Biochemist: The target is urease subunit beta from Albidiferax ferrireducens: MIPGELFTDGPEHVLNPGRRAHTLAVVNASDRPIQVGSHYHFAETNGALGFDRAAAKGMRLNIASGSAVRLEPGQQRTVELVDYAGDRIVYGFRGLTQGAL

The starting nanobody, numbered sequentially along its chain, is: EVQLLESGGGEVQPGGSLRLSCAASGFTLSSDDMSWYRQAPGKQREWVSTISRSGRTAYAESVKGRFTISRDNAKNTLYLQMSSLRAEDTAVYYCAKYPSGSDSDDNGFSFEYWGQGTLVTVKP

Here is the predicted structure of the unmutated complex.
């Protein structure tokens, strides 16, 4: 029995334990700057942003609360996304622990 | 009233080509950013390509080099030329209009208009 052995995620460390994170390429295909705040559901952002929206379902930007990413007209950027706060996703969870206390 | 009408879909073999059209009425097509999206059964709608008001084009990585977005402003019509089609391109294709000057400030889809879609089926 290993009390407190909670869980390491797989080979890639998650910035927020219990959340998935990944990167996406995003292009601002419009002629105007577009800004996306840290808490916005990324899959529902301005339709003039081009990216794989299915891969962004349930996710937001992995940036400081209250900050934002700005994309200039025509700019392509790679952004990092995380699952929304409060979702608990156990990656590589082993043994008998039931996750968070 | 703004209307968008997609056409040109159909059934095609892998490696084939199709040209989709989106006839616009109720607005001047070149005044707005215009996009193609697609939706496969059971999946979320996926961005394919955009042409901006100024004519800048952008493409999803999955279609880059195979698809070309264009417009004919005299006919008020948007096009998507698709080539080297694959089974994964099977979807309903929609054209979409986004208001120019949308400032949603990062907080959601700008008000947008969609057509009814045209089905493209690439046989396995």
């Amino acid at each position: 029995m290993i009390p407190g052995e909670l869980f390491t995620d797989g080979p890639e460390h998650v910035l927020n334990p219990g959340r998935r994170a990944h990167t996406l390429a995003v292009v601002n295909a419009s002629d105007r700057p577009i800004q996306v705040g840290s808490h916005y559901h990324f899959a529902e952002t301005n339709g003039a942003l081009g990216f794989d929206r299915a891969a962004a379902k349930g996710m937001r930007l992995n940036i400081a609360s209250g900050s934002a990413v700005r994309l200039e007209p025509g700019q392509q950027r790679t952004v990092e996304l995380v699952d929304y706060a409060g979702d608990r996703i156990v990656y590589g969870f082993r043994g008998l622990t039931q996750g968070a206390l | 009233e703004v209307q968008l009408l997609e056409s040109g879909g159909g059934e095609v073999q892998p490696g084939g080509s199709l040209r989709l059209s989106c006839a616009a009425s109720g607005f001047t097509l070149s005044s707005d950013d215009m996009s193609w999206y697609r939706q496969a059964p059971g999946k979320q709608r996926e961005w394919v390509s955009t042409i901006s008001r100024s004519g800048r084009t952008a493409y999803a990585e999955s279609v880059k080099g195979r698809f070309t977005i264009s417009r004919d402003n005299a006919k008020n019509t948007l096009y998507l030329q698709m080539s080297s089609l694959r089974a994964e391109d099977t979807a309903v294709y929609y054209c979409a209009k986004y208001p120019s000057g949308s400032d949603s400030d990062d907080n959601g889809f700008s008000f947008e208009y969609w057509g009814q879609g045209t089905l493209v089926t690439v046989k396995p």

All structures and binding effects here are computed predictions, not laboratory measurements.

What do Tyr98Phe, Ser104Asp and Phe109Ser in CDR3 do?

Structural biologist: This mutant ranks far better and becomes the parent sequence. Phe98 rests on target Gly47 as tyrosine did, Ser109 gives up contacts with target Glu44 through Gly47, and position 104 stays free. Binder Asp33 gains a hydrogen bond to the target's Asp31 backbone, but no single replacement can be credited.

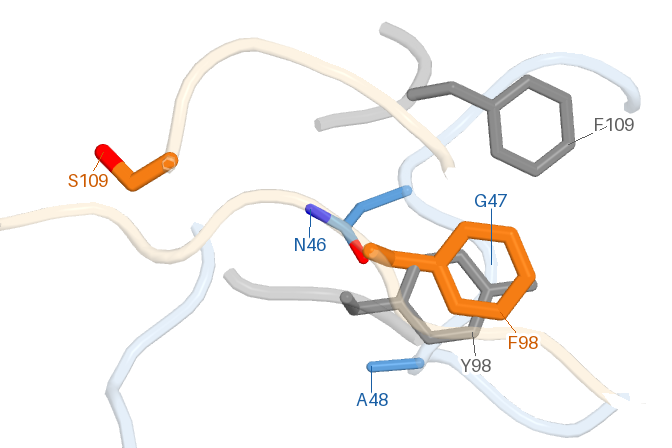
Phe109Ser and Tyr98Phe near target Asn46 and Gly47, with the old binder overlaid on the new pose, old side chains gray, new ones orange and target residues blue. Each close-up shows one of several predicted models, with close polar atoms joined by dashes; the description keeps to bonds found in a majority of the models.

Biochemist: What about Ser54Gly in CDR2, with Ser102Asp and Phe111Asp in CDR3?

Structural biologist: It ranks worse. Gly54 keeps only the backbone hydrogen bond to target Asp31, and binder Asp33 loses its bonds to target Asp31 and Arg32. Neither CDR3 position has a steady contact, so the cause is uncertain.

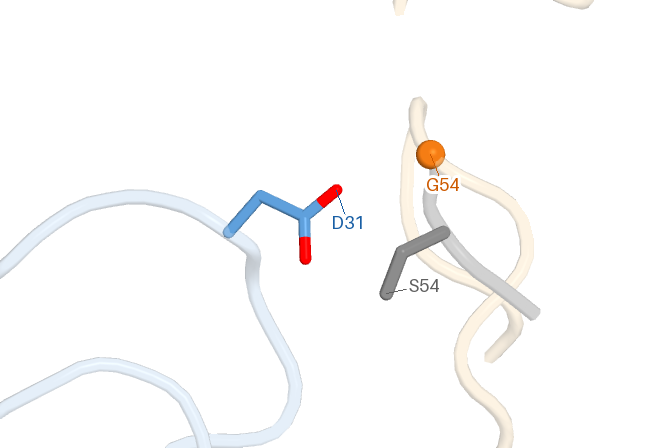
Ser54Gly beside target Asp31.

Biochemist: And Ser31Asn in CDR1, with Asp104Arg and Asp106Gly in CDR3?

Structural biologist: The ranking hardly moves. None of the old residues holds the target steadily, and Arg104 merely approaches the like charge of target Arg70.

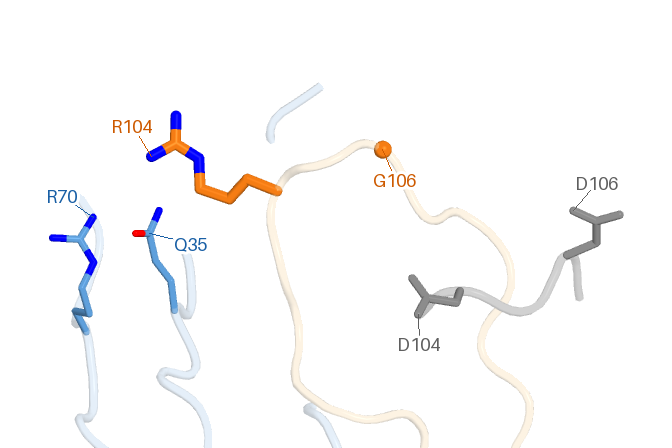
Asp104Arg and Asp106Gly near target Gln35 and Arg70, old binder overlaid.

Biochemist: How do Thr50Met and Ala58Phe in CDR2 fare with Phe98His?

Structural biologist: That is expected to be a far weaker binder. Met50 adds target Ala48 to its Ala29 contact, Phe58 presses on target Val27, Ala29 and Gly74, and His98 still meets target Gly47. The pose shifts, however, perhaps to accommodate the bulk, and binder Asp33 loses its bonds.

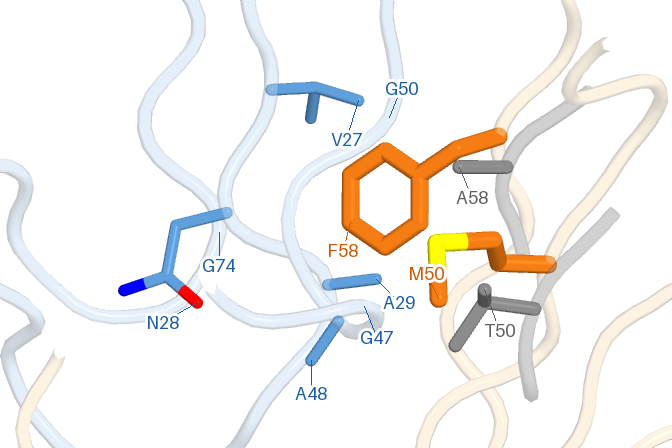
Thr50Met and Ala58Phe near target Val27, Ala29, Ala48 and Gly74.

Biochemist: What happens with Thr50Leu, Ser52Tyr and Arg53Val, all in CDR2?

Structural biologist: The mutant ranks far worse and cannot be placed reliably. In the parent sequence, Thr50 lies against target Ala29, while Ser52 and the Arg53 backbone hydrogen-bond to target Asp31. Tyrosine may be too large for serine's place there.

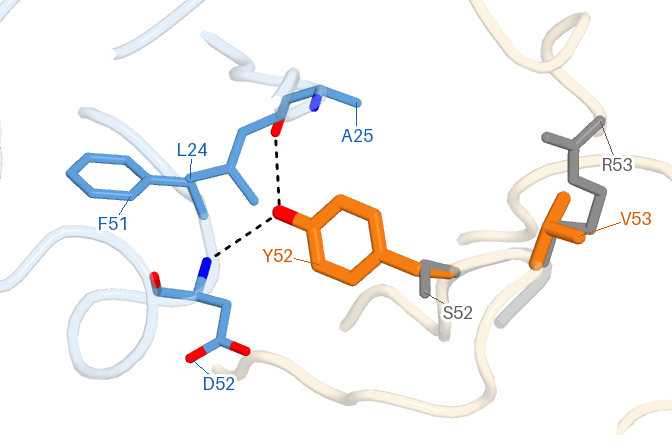
Ser52Tyr and Arg53Val near target Leu24, Ala25, Phe51 and Asp52, old binder overlaid.

Biochemist: And Ser54Arg, with Pro99Asp and Ser102Asp in CDR3?

Structural biologist: Predicted binding is about the same. Arg54 trades serine's side-chain hydrogen bond for a salt bridge with target Asp31, while Asp99 drops proline's backbone bond to target Asn46. Position 102 stays free.

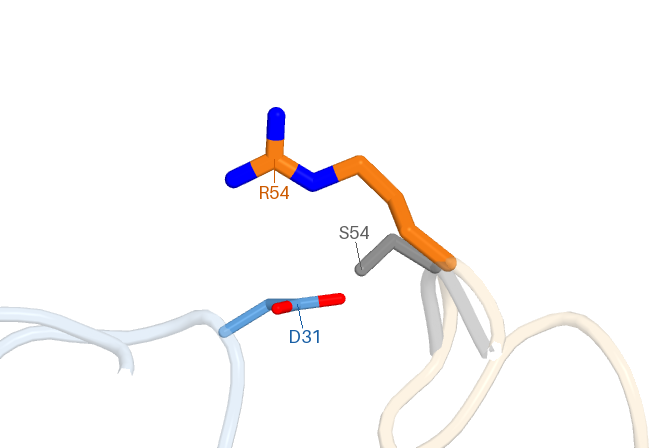
Ser54Arg beside target Asp31.

Biochemist: What of Arg56Val in CDR2, with Phe98Ser and Pro99Asn?

Structural biologist: A far weaker binder is expected, with no dependable pose. Valine cannot reproduce Arg56's salt bridge with target Asp31 or its hydrogen bond to the target's Ser30 backbone. Serine also offers less surface than Phe98 for covering target Gly47, so several losses may contribute.

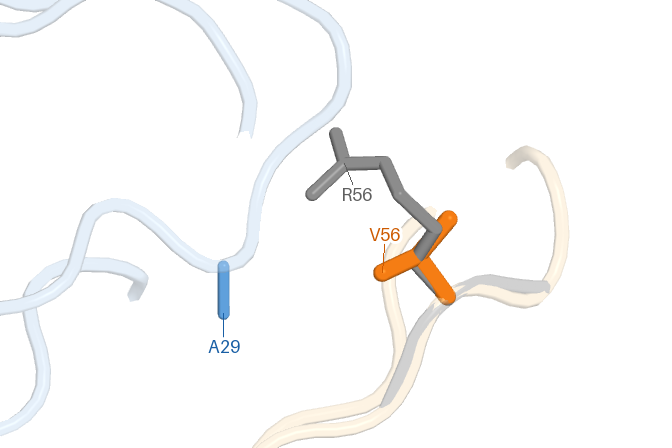
Arg56Val near target Ala29, old binder overlaid.

Biochemist: How about Asp32Gln in CDR1, with Ser54Lys and Pro99His?

Structural biologist: This one ranks worse. Gln32 loses a marginal contact with target Arg32, and His99 loses the backbone bond to target Asn46. Lys54 lies against target Asp31, but forms no salt bridge to replace serine's side-chain hydrogen bond.

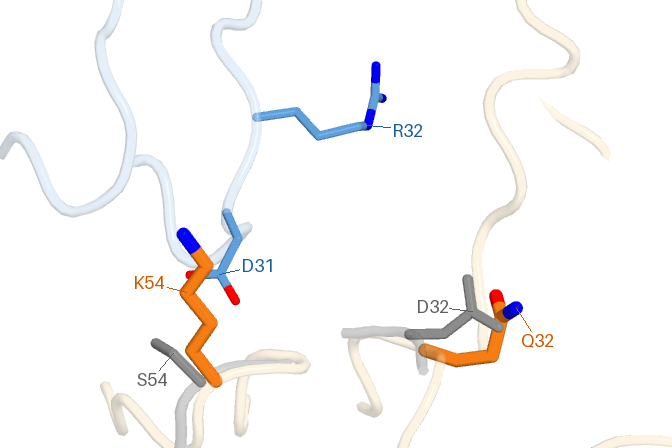
Ser54Lys and Asp32Gln near target Asp31 and Arg32.

Biochemist: What do Phe98Gly, Gly101Ser and Asp104Tyr do in CDR3?

Structural biologist: Together they rank far worse. Gly98 no longer touches target Gly47, Ser101 only grazes target Asn46, and Tyr104 finds no steady partner. The pose shifts, plausibly because the ring at 98 helps seat the nanobody.

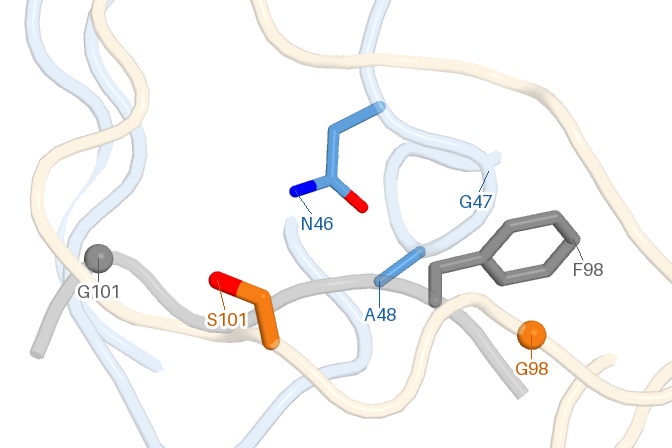
Phe98Gly and Gly101Ser near target Asn46, Gly47 and Ala48.

Biochemist: And Ala58His, with Asp105Tyr and Asp106Ile in CDR3?

Structural biologist: This is expected to be a stronger binder, and it becomes the parent sequence. His58 sits against target Val27 and Ala29, which alanine scarcely reaches, and binder Ser100 gains a hydrogen bond to target Arg32. Positions 105 and 106 remain without steady contacts, so the fuller packing is a plausible, though unisolated, cause.

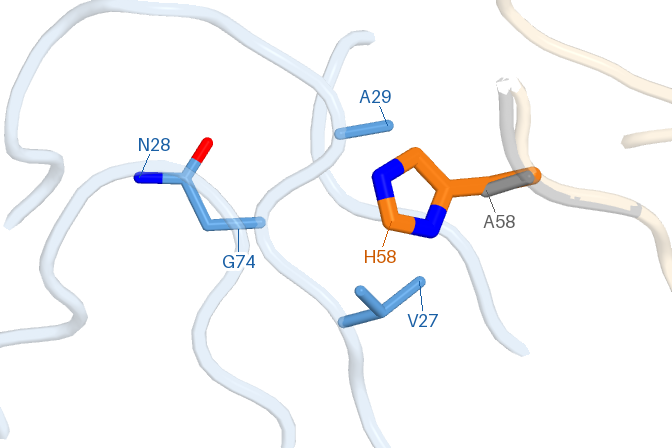
Ala58His near target Val27 and Ala29.

Biochemist: What about Ser54Gly, with Ser102Asp and Asp103Glu in CDR3?

Structural biologist: It ranks about level with the parent sequence. The longer Glu103 reaches target Gln35, Val36 and Gly37, Asp102 makes only glancing contacts, and Gly54 loses a side-chain bond to target Asp31. The added contacts bring no net gain.

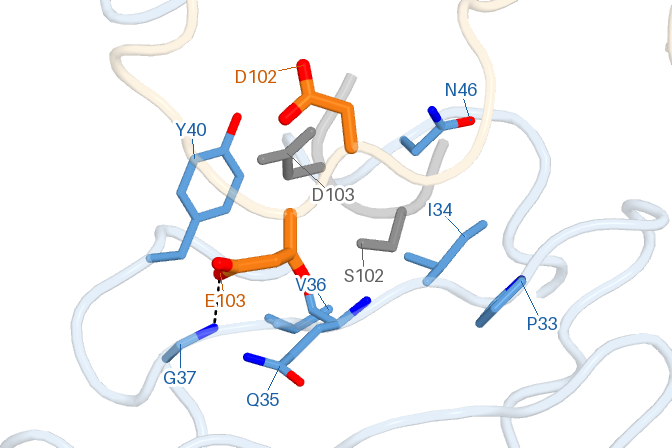
Asp103Glu and Ser102Asp near target Gln35, Val36, Gly37 and Asn46.

Biochemist: Suppose Ser54Gly and Asp103Glu come with Phe111Asp instead?

Structural biologist: Then the mutant ranks slightly worse. Glu103 only brushes the target, and binder Pro99 loses its bond to target Asn46. Both mutants carrying Asp111 fall behind, but that position has no steady target contact to explain why.

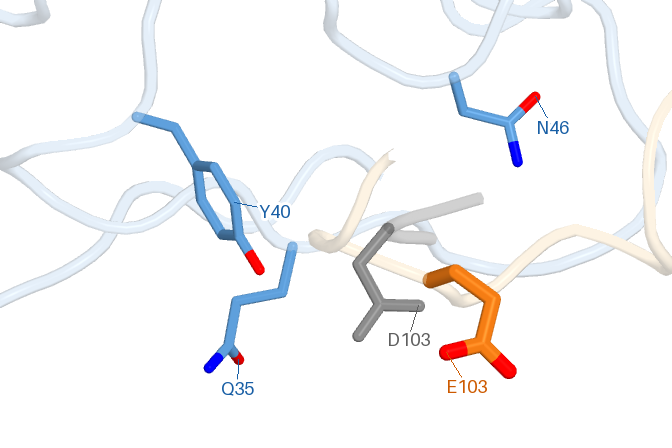
Asp103Glu near target Gln35, Tyr40 and Asn46.

Biochemist: How does Ser52Tyr fare with Ser100Trp and Gly101Leu in CDR3?

Structural biologist: It is expected to be a far weaker binder, and its placement is unreliable. Bulky side chains replace Ser52 and Ser100, which hydrogen-bond to target Asp31 and Arg32 respectively, and Gly101, which skims the target. Crowding is plausible, especially as both Tyr52 mutants lack a dependable pose.

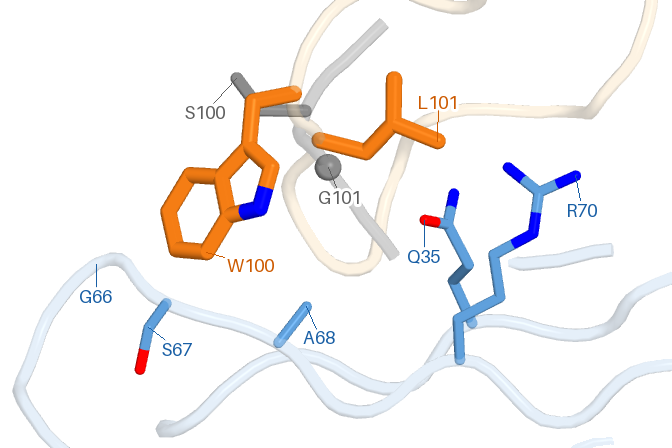
Gly101Leu and Ser100Trp near target Gln35, Ser67 and Arg70, old binder overlaid.

Biochemist: And Arg53Gln, Ser102Met and Asp104Leu?

Structural biologist: Expected binding is essentially unchanged. Gln53 keeps arginine's packing and backbone bond with target Asp31, suggesting that the charge is dispensable. Met102 settles on target Gln35 and Leu104 grazes target Asn46, without evident benefit.

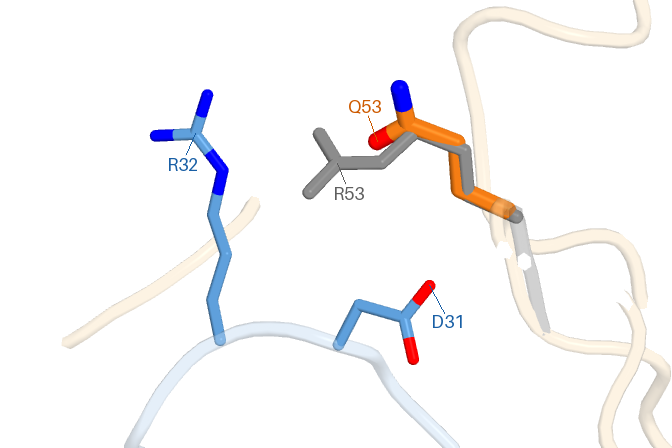
Arg53Gln near target Asp31 and Arg32.

Biochemist: What happens when Ser54Gly, Pro99Asp, Ser102Asp and Asp103Glu are combined?

Structural biologist: The mutant ranks slightly better and becomes the parent sequence. Gly54 keeps its backbone bond to target Asp31, and none of the new acidic residues holds the target. The pose shifts, and binder Asn107 gains contacts with target Gly37, Tyr40 and Asn46. The same set without Pro99Asp ranks level, so replacing proline may let CDR3 rearrange in this setting, despite losing its bond to target Asn46.

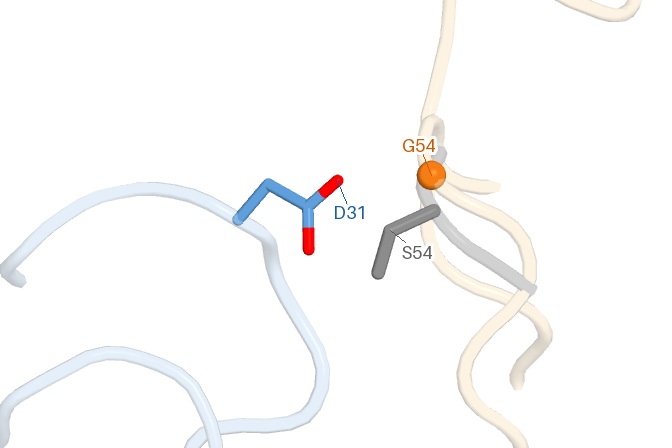
Ser54Gly next to target Asp31.

Biochemist: What about His58Ala, with Tyr105Asp, Asn107Glu and Ser109Asn in CDR3?

Structural biologist: A weaker binder is expected. Ala58 loses target Ala29, Asp105 loses tyrosine's packing on target Arg32, and both 105 and 107 give up backbone bonds with target Gln35. Asn109's new bond to target Gly47 apparently does not compensate.

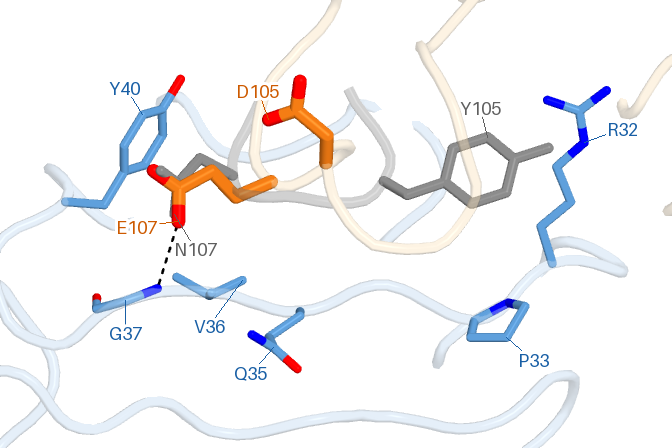
Asn107Glu and Tyr105Asp near target Arg32, Gln35 and Tyr40.

Biochemist: And Ser31Thr, Tyr105Trp, Asn107Glu and Ser109Asn?

Structural biologist: It probably ranks worse. Thr31 stays free, Trp105 lies on target Pro33 and Gln35, and Asn109 bonds to target Asn46 and Gly47. Yet positions 105 and 107 again lose their backbone pairing with target Gln35, which may outweigh those gains.

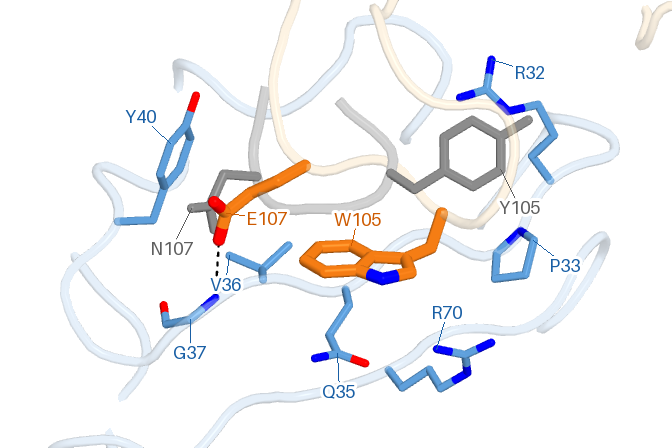
Asn107Glu and Tyr105Trp near target Pro33, Gln35 and Tyr40.

Biochemist: Which sequence ranks best overall?

Structural biologist: The one carrying Ser54Gly, Ala58His, Tyr98Phe, Pro99Asp, Ser102Asp, Asp103Glu, Ser104Asp, Asp105Tyr, Asp106Ile and Phe109Ser. It ranks far better than the start and has a confidently predicted interface: EVQLLESGGGEVQPGGSLRLSCAASGFTLSSDDMSWYRQAPGKQREWVSTISRGGRTHYAESVKGRFTISRDNAKNTLYLQMSSLRAEDTAVYYCAKFDSGDEDYINGSSFEYWGQGTLVTVKP

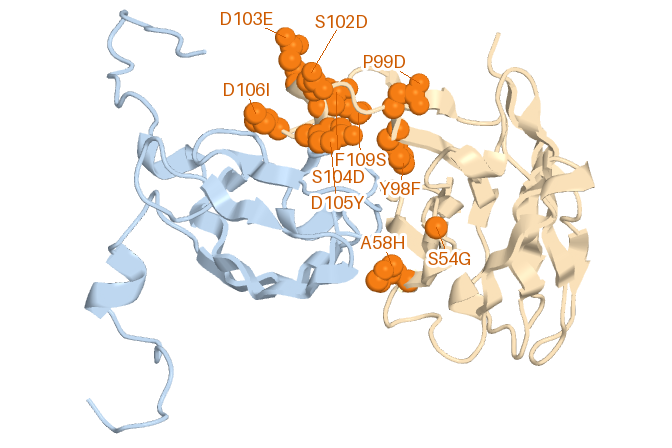
The final complex, with the target pale blue, the binder pale orange and side chains that differ from the start as orange spheres.

Biochemist: What does this target want from a binder?

Structural biologist: The predictions favor a CDR2 that surrounds target Asp31, using a small hydrogen-bonding Ser52, a positively charged Arg56 and backbone bonds from the more tolerant positions 53 and 54. Binder Trp47, Thr50 and His58 cover the target's Val27 and Ala29 patch, while Phe98 and framework Tyr37 meet target Gly47. In CDR3, they favor Tyr105 and Asn107, whose backbones pair with target Gln35.

They disfavor mutants that put bulk at binder positions 50, 52, 100 or 101, remove Arg56, strip the ring from 98, place aspartate at 111 or break the pairing with target Gln35. Because these replacements come in groups, each individual preference remains an inference.